# Designing a minibinder for FMN-dependent NADH-azoreductase 1

The target is FMN-dependent NADH-azoreductase 1 from Clostridia.

Target sequence: MQSVFGEKTEESKNHPILKYAYQMAEADKIVIAAPMWNLGVPAIVKAYFDYTSVTGITFKYTANGPVGICKATKALIVSGRGGDYTNPVTSQFEMGERYLRTILGFFGVKDIKSVAAENLDVQGMDVEAIVNKAIEEAKEIAKEF

Starting binder sequence: MSEKKFGSFYFLRLRLDVDGTKAKQLRTIRKIFLEILKELKKQNKGNVLFLFPQVKDEDDEEEEEEQ

Computed backbone of the complex, before any changes:
Amino acid sequence: MQSVFGEKTEESKNHPILKYAYQMAEADKIVIAAPMWNLGVPAIVKAYFDYTSVTGITFKYTANGPVGICKATKALIVSGRGGDYTNPVTSQFEMGERYLRTILGFFGVKDIKSVAAENLDVQGMDVEAIVNKAIEEAKEIAKEF
Amino acid sequence: MSEKKFGSFYFLRLRLDVDGTKAKQLRTIRKIFLEILKELKKQNKGNVLFLFPQVKDEDDEEEEEEQ
Repeated sequence: MQSVFGEKTEESKNHPILKYAYQMAEADKIVIAAPMWNLGVPAIVKAYFDYTSVTGITFKYTANGPVGICKATKALIVSGRGGDYTNPVTSQFEMGERYLRTILGFFGVKDIKSVAAENLDVQGMDVEAIVNKAIEEAKEIAKEF
Repeated sequence: MSEKKFGSFYFLRLRLDVDGTKAKQLRTIRKIFLEILKELKKQNKGNVLFLFPQVKDEDDEEEEEEQ
């Protein structure tokens, strides 16, 4: 790890783990889709962010604390949820999109929008209609992305 | 994790060995994600990172942009 941080070379950008951090840092825009499982993101999504949170690549420490150094200014989060987390009571338990907003903000991404499909596991719901509504909303966001 | 680069688009698929309700949710979210990809292909410039979980061994061909 020491040579990676002391020497930013083409070899470190091809490192099997660090290449993902460089991809994150170099992206101009980010699109992430994830379900909310157990109130948070799936474990592999967390693992991805564990790989990409690298001082000197996606964030750095300063005298005033950490600052993000990723290039991206915009992100779009697509969330799918089994229930409805849109009211003041249920929204406080939503830690999937909240985590993603937090970690992307930590990387320096400032314009973060989201689209959610709620009630995907609620018996009797018209899932196709829910998905089509989310698609239309996502398309409108993407037009100005 | 697997990675593809096509022009200015990077696709990072996070493969999950799941079934039942979780697999259904992943397939549903993927539909929304693919429509975003189609829209961005029409108009976007610069490097866009796409990150999404998908069911292991369900490599539906995402439309990699032919550019």

All structures and binding effects described here are model predictions, not experimental findings.

## Trial 1: L16A

Modelling places L16A level with the baseline, which is the starting design. In the binder's second strand, L16 rests against the target's W37 and I44, whereas alanine only grazes I44. A large side chain seems dispensable here, and the baseline stays.

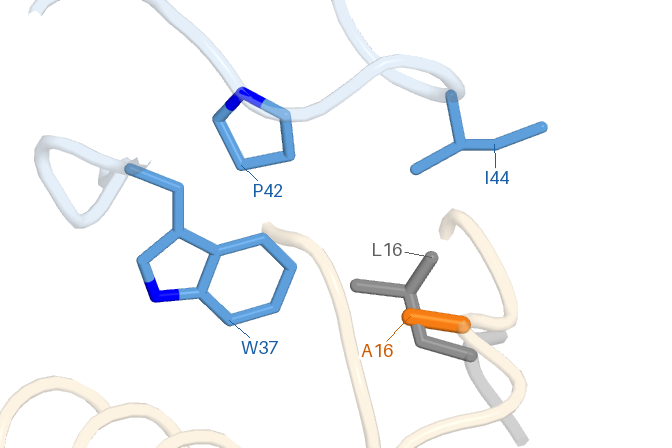
L16A near the target's W37, P42 and I44, with the old side chain in gray, the new one in orange and target residues in blue. Each close-up shows one of several predicted models, with close polar atoms joined by dashes; only those that persist from model to model count as bonds in the text.

## Trial 2: I32W

Introduced into this binder, I32W is a predicted setback and is dropped. From the binder's first helix, I32 sits against the target's V78, A134 and I135. Tryptophan keeps these partners and also reaches S79, G80, A117 and V131, while the binder's T28 shifts from target L120 to V131. The large ring may crowd a site that isoleucine already fits: more contact need not mean better packing.

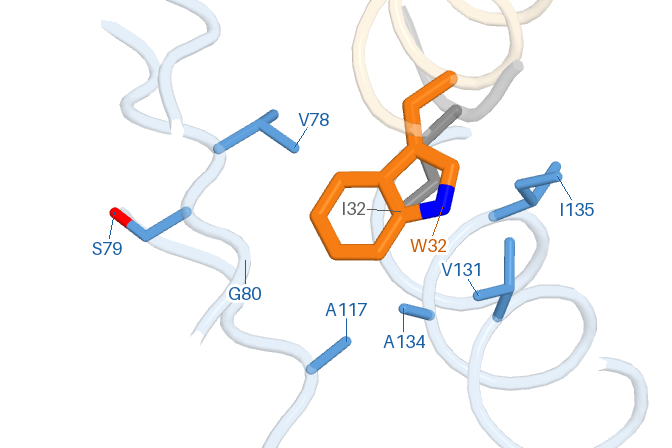
I32W with the target's V78, S79, G80, A117, V131, A134 and I135.

## Trial 3: I36S

I36S weakens predicted affinity, so isoleucine stays. One helical turn beyond the binder's I32, I36 nestles among the target's V31, L76 and A138. Serine hardly reaches them, and probably leaves this hydrophobic patch underfilled while offering a hydroxyl it cannot satisfy.

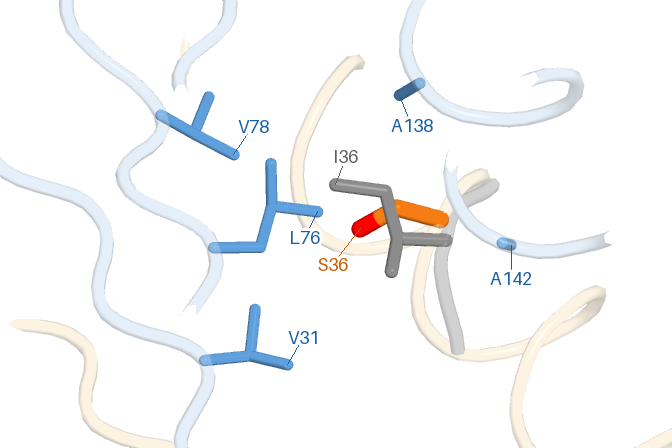
I36S with the target's V31, L76, V78, A138 and A142.

## Trial 4: L16H

Swapping in L16H is expected to leave binding about as good as before. Histidine keeps leucine's contacts with the target's W37 and I44 and adds P42. Since alanine is also neutral, this strand position appears tolerant of both size and polarity. The baseline keeps leucine.

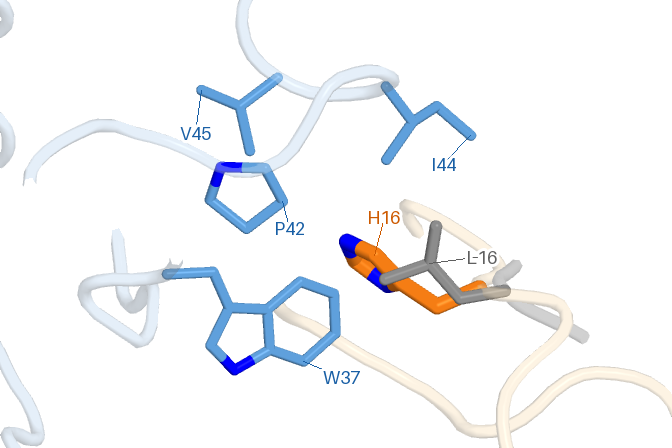
L16H with the target's W37, P42, I44 and V45.

## Trial 5: L49V

Set against the baseline, L49V is indistinguishable in predicted binding and is not adopted. This residue in the binder's third strand makes backbone hydrogen bonds with the target's K29 and V31. Valine preserves them, while its side chain meets target A27 instead of M24. The backbone pairing may matter more than the exact hydrophobic side chain.

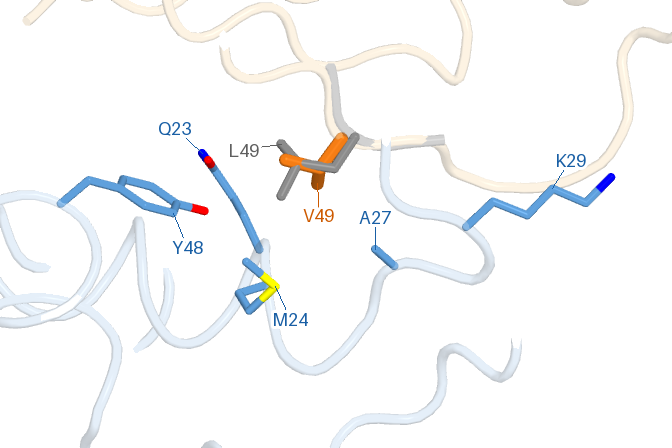
L49V with the target's Q23, M24, A27, K29 and Y48.

## Trial 6: K22V

K22V falls below the baseline in predicted binding, and lysine stays. Both side chains touch the target's W37 from the binder's first helix, so the contacts do not explain the loss. Valine's weaker preference for helices is one possible cause.

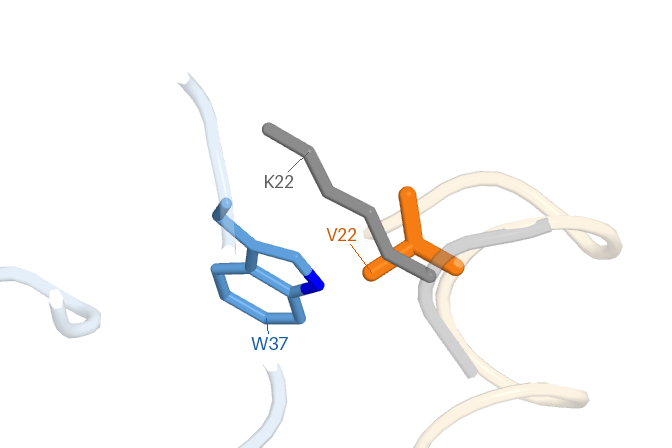
K22V beside the target's W37.

## Trial 7: E39D

In the model, E39D is a neutral change and is not kept. Late in the binder's first helix, E39 lies against the target's A142 and K143, while the shorter aspartate meets K139 instead. Either acid has a target lysine nearby, which may make the exchange easy to absorb.

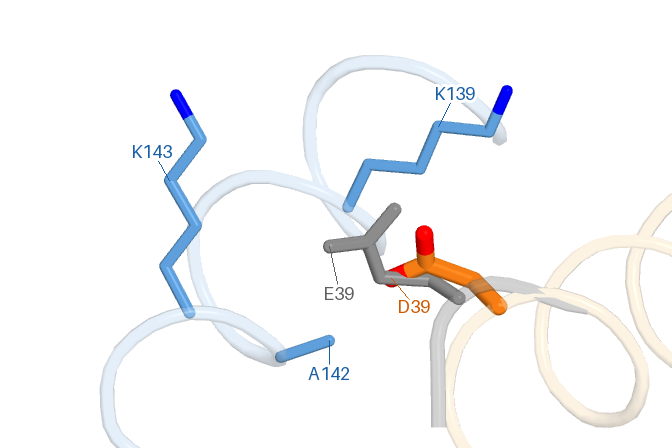
E39D with the target's K139, A142 and K143.

## Trial 8: L51N

L51N lowers predicted affinity and is discarded. In the binder's third strand, L51 makes backbone hydrogen bonds with the target's V31 and A33, and its side chain meets the target's I32 and Y48. Asparagine retains the bonds and the Y48 contact but loses I32. Strand pairing alone seems insufficient here, with a polar amide a poor substitute for hydrophobic packing.

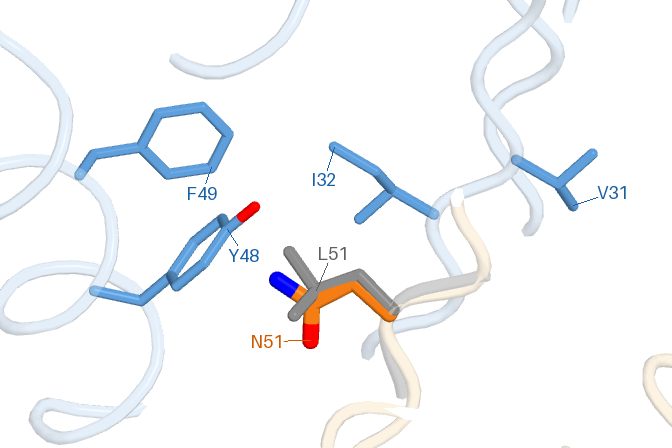
L51N with the target's V31, I32, Y48 and F49.

## Trial 9: R15K

Swapping in R15K is predicted to give a stronger binder, and it becomes the baseline. This position in the binder's second strand makes only glancing contact with the target's I44, before and after, and remains positively charged. The contacts offer no explanation for the gain.

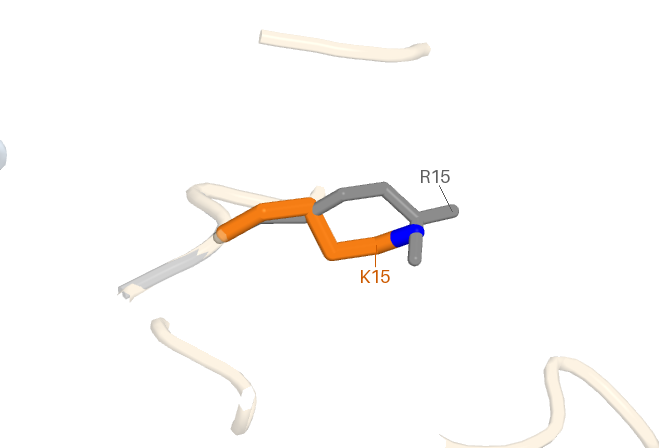
R15K, with no target residue close enough to be drawn.

## Trial 10: P53V

Compared with the R15K baseline, P53V is far superior in predicted binding. In the binder's third strand, P53 touches the target's A34, but proline has no backbone NH to donate a hydrogen bond. Valine supplies one, bonds with the backbone of target A33, and contacts both A34 and P35.

Elsewhere, the binder's F52 gains contact with target A33, T28 reaches target V131, and the K45 backbone bonds to target K29. Extending the strand pairing with a residue well suited to strands plausibly accounts for much of the gain. The baseline is now R15K/P53V.

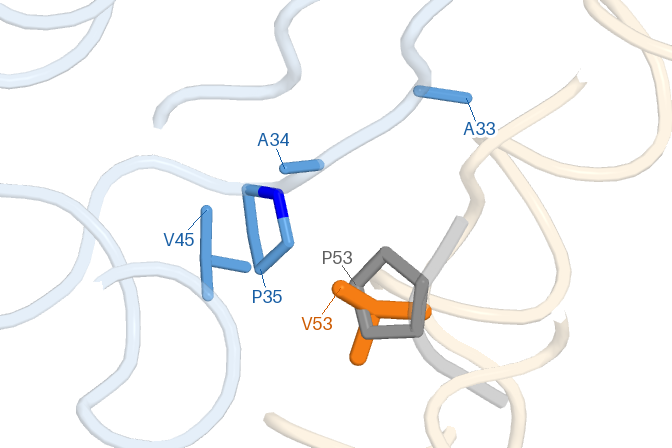
P53V with the target's A33, A34, P35 and V45.

## Trial 11: L14F

Modelling puts L14F on a par with the baseline, so leucine stays. From the binder's second strand, both residues contact the target's I44 and V45, and phenylalanine adds Y48. Meanwhile the binder's L16 loses target I44 and its L51 loses target F49, so the ring may simply redistribute the packing.

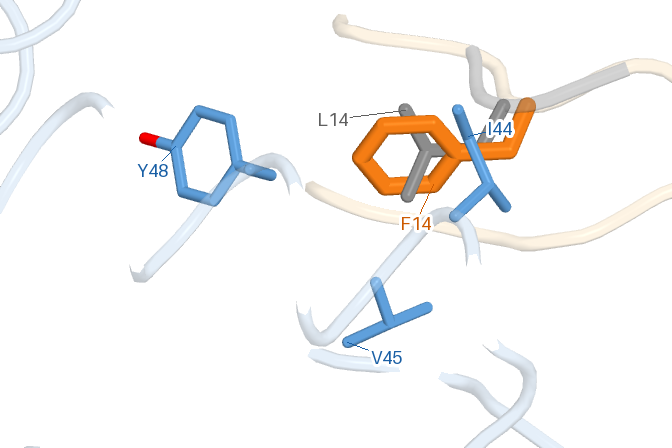
L14F with the target's I44, V45 and Y48.

## Trial 12: T21E

Introduced into the baseline, T21E is neutral for predicted binding and is not retained. Early in the binder's first helix, T21 just brushes the target's D121. Glutamate makes fuller contact but brings two negative charges together. The effects may cancel, or the flexible side chain may limit the repulsion.

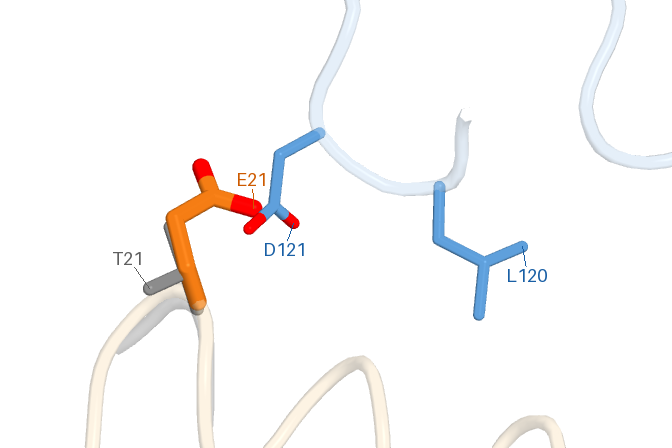
T21E with the target's L120 and D121.

## Trial 13: L26A

L26A sharply weakens predicted affinity and is rejected. In the binder's first helix, L26 lies against the target's P35 and W37, whereas alanine has no stable contact with the target. The binder's T28 and K31 also lose target V131, suggesting that leucine helps seat the helix. Its packing against these rings appears much more important than that of the binder's L16, which also touches W37.

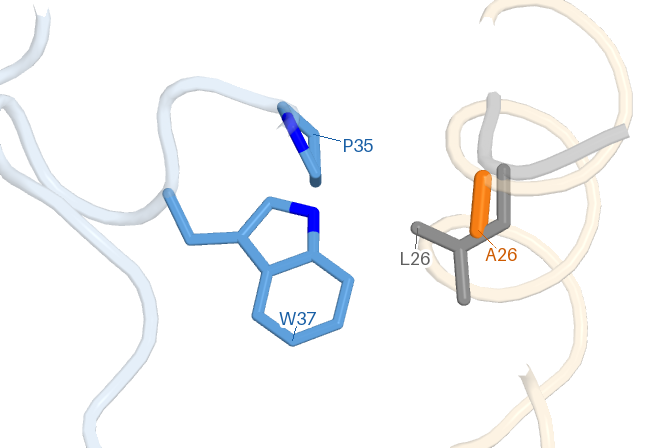
L26A with the target's P35 and W37.

## Trial 14: E3D

Swapping in E3D should leave an equally good binder, according to the model. In the binder's first strand, E3 forms a salt bridge with the target's K19 and a hydrogen bond with Q23. Aspartate preserves both and also touches Y20, so either acid seems to serve. Glutamate stays.

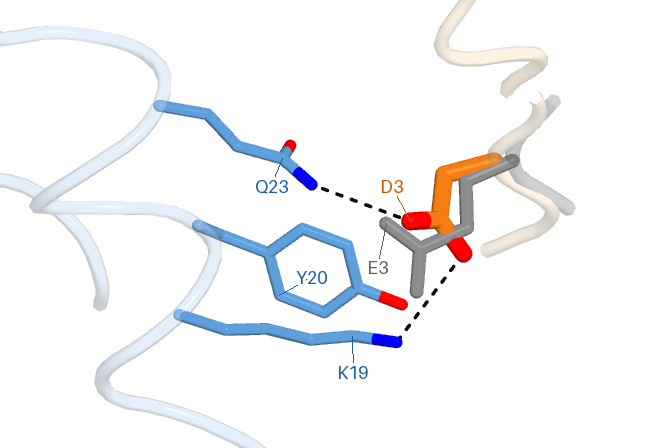
E3D with the target's K19, Y20 and Q23.

## Trial 15: Y10K

The Y10K variant matches the baseline in predicted binding and is not carried forward. Y10, in the binder's second strand, has no lasting target contact, and lysine only skims the target's Q23. The binder's M1 loses the target's Y20, Y48 and Y51 without a net penalty, hinting that those contacts are not essential.

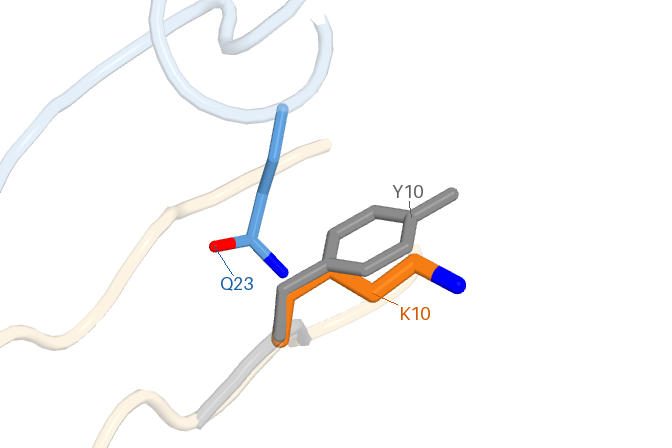
Y10K near the target's Q23.

## Trial 16: N47K

N47K comes out level with the baseline in the predictions, so asparagine stays. This binder loop residue, just before the third strand, hydrogen-bonds to the target's D28 and K29 through its backbone. Lysine does the same, which probably explains the tolerance, although the binder's K45 loses its bond to target K29.

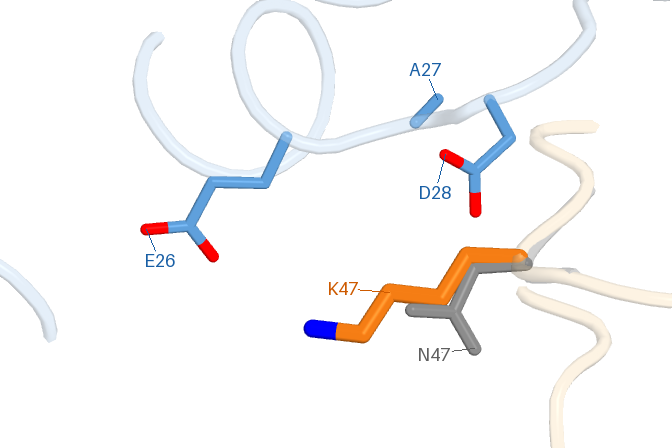
N47K with the target's E26, A27 and D28.

## The final design

The best design is R15K/P53V, predicted to bind far better than the start and modelled with a confident interface.

Final binder sequence: MSEKKFGSFYFLRLKLDVDGTKAKQLRTIRKIFLEILKELKKQNKGNVLFLFVQVKDEDDEEEEEEQ

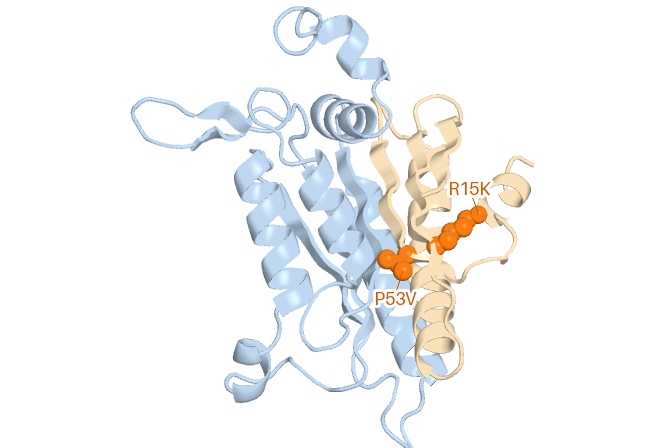
The final complex, with the target in pale blue, the binder in pale orange and the side chains changed by R15K/P53V as orange spheres.

## What this target wants from a binder

The predictions favor a binder strand paired with the target's K29 to A33, through the backbones of binder residues 49, 51 and 53. Position 53 does much better with valine, which can donate a backbone hydrogen bond, than with proline. Position 51 favors a hydrophobic side chain reaching the target's I32, while 49 accepts leucine or valine.

They also favor a helix with well-fitted aliphatic side chains: leucine at 26 against the target's P35 and W37, isoleucine at 32 against V78, A134 and I135, and isoleucine at 36 against V31, L76 and A138. Lysine is preferred to arginine at binder position 15 and to valine at 22, for reasons the contacts leave open. Binder positions 3, 10, 14, 16, 21, 39 and 47 tolerate the changes tried, without gaining from them.

The changes to avoid, by these predictions, are shrinking the binder's L26, enlarging its I32 to tryptophan, putting small polar residues at 36 or 51, and cutting the strand pairing short with proline.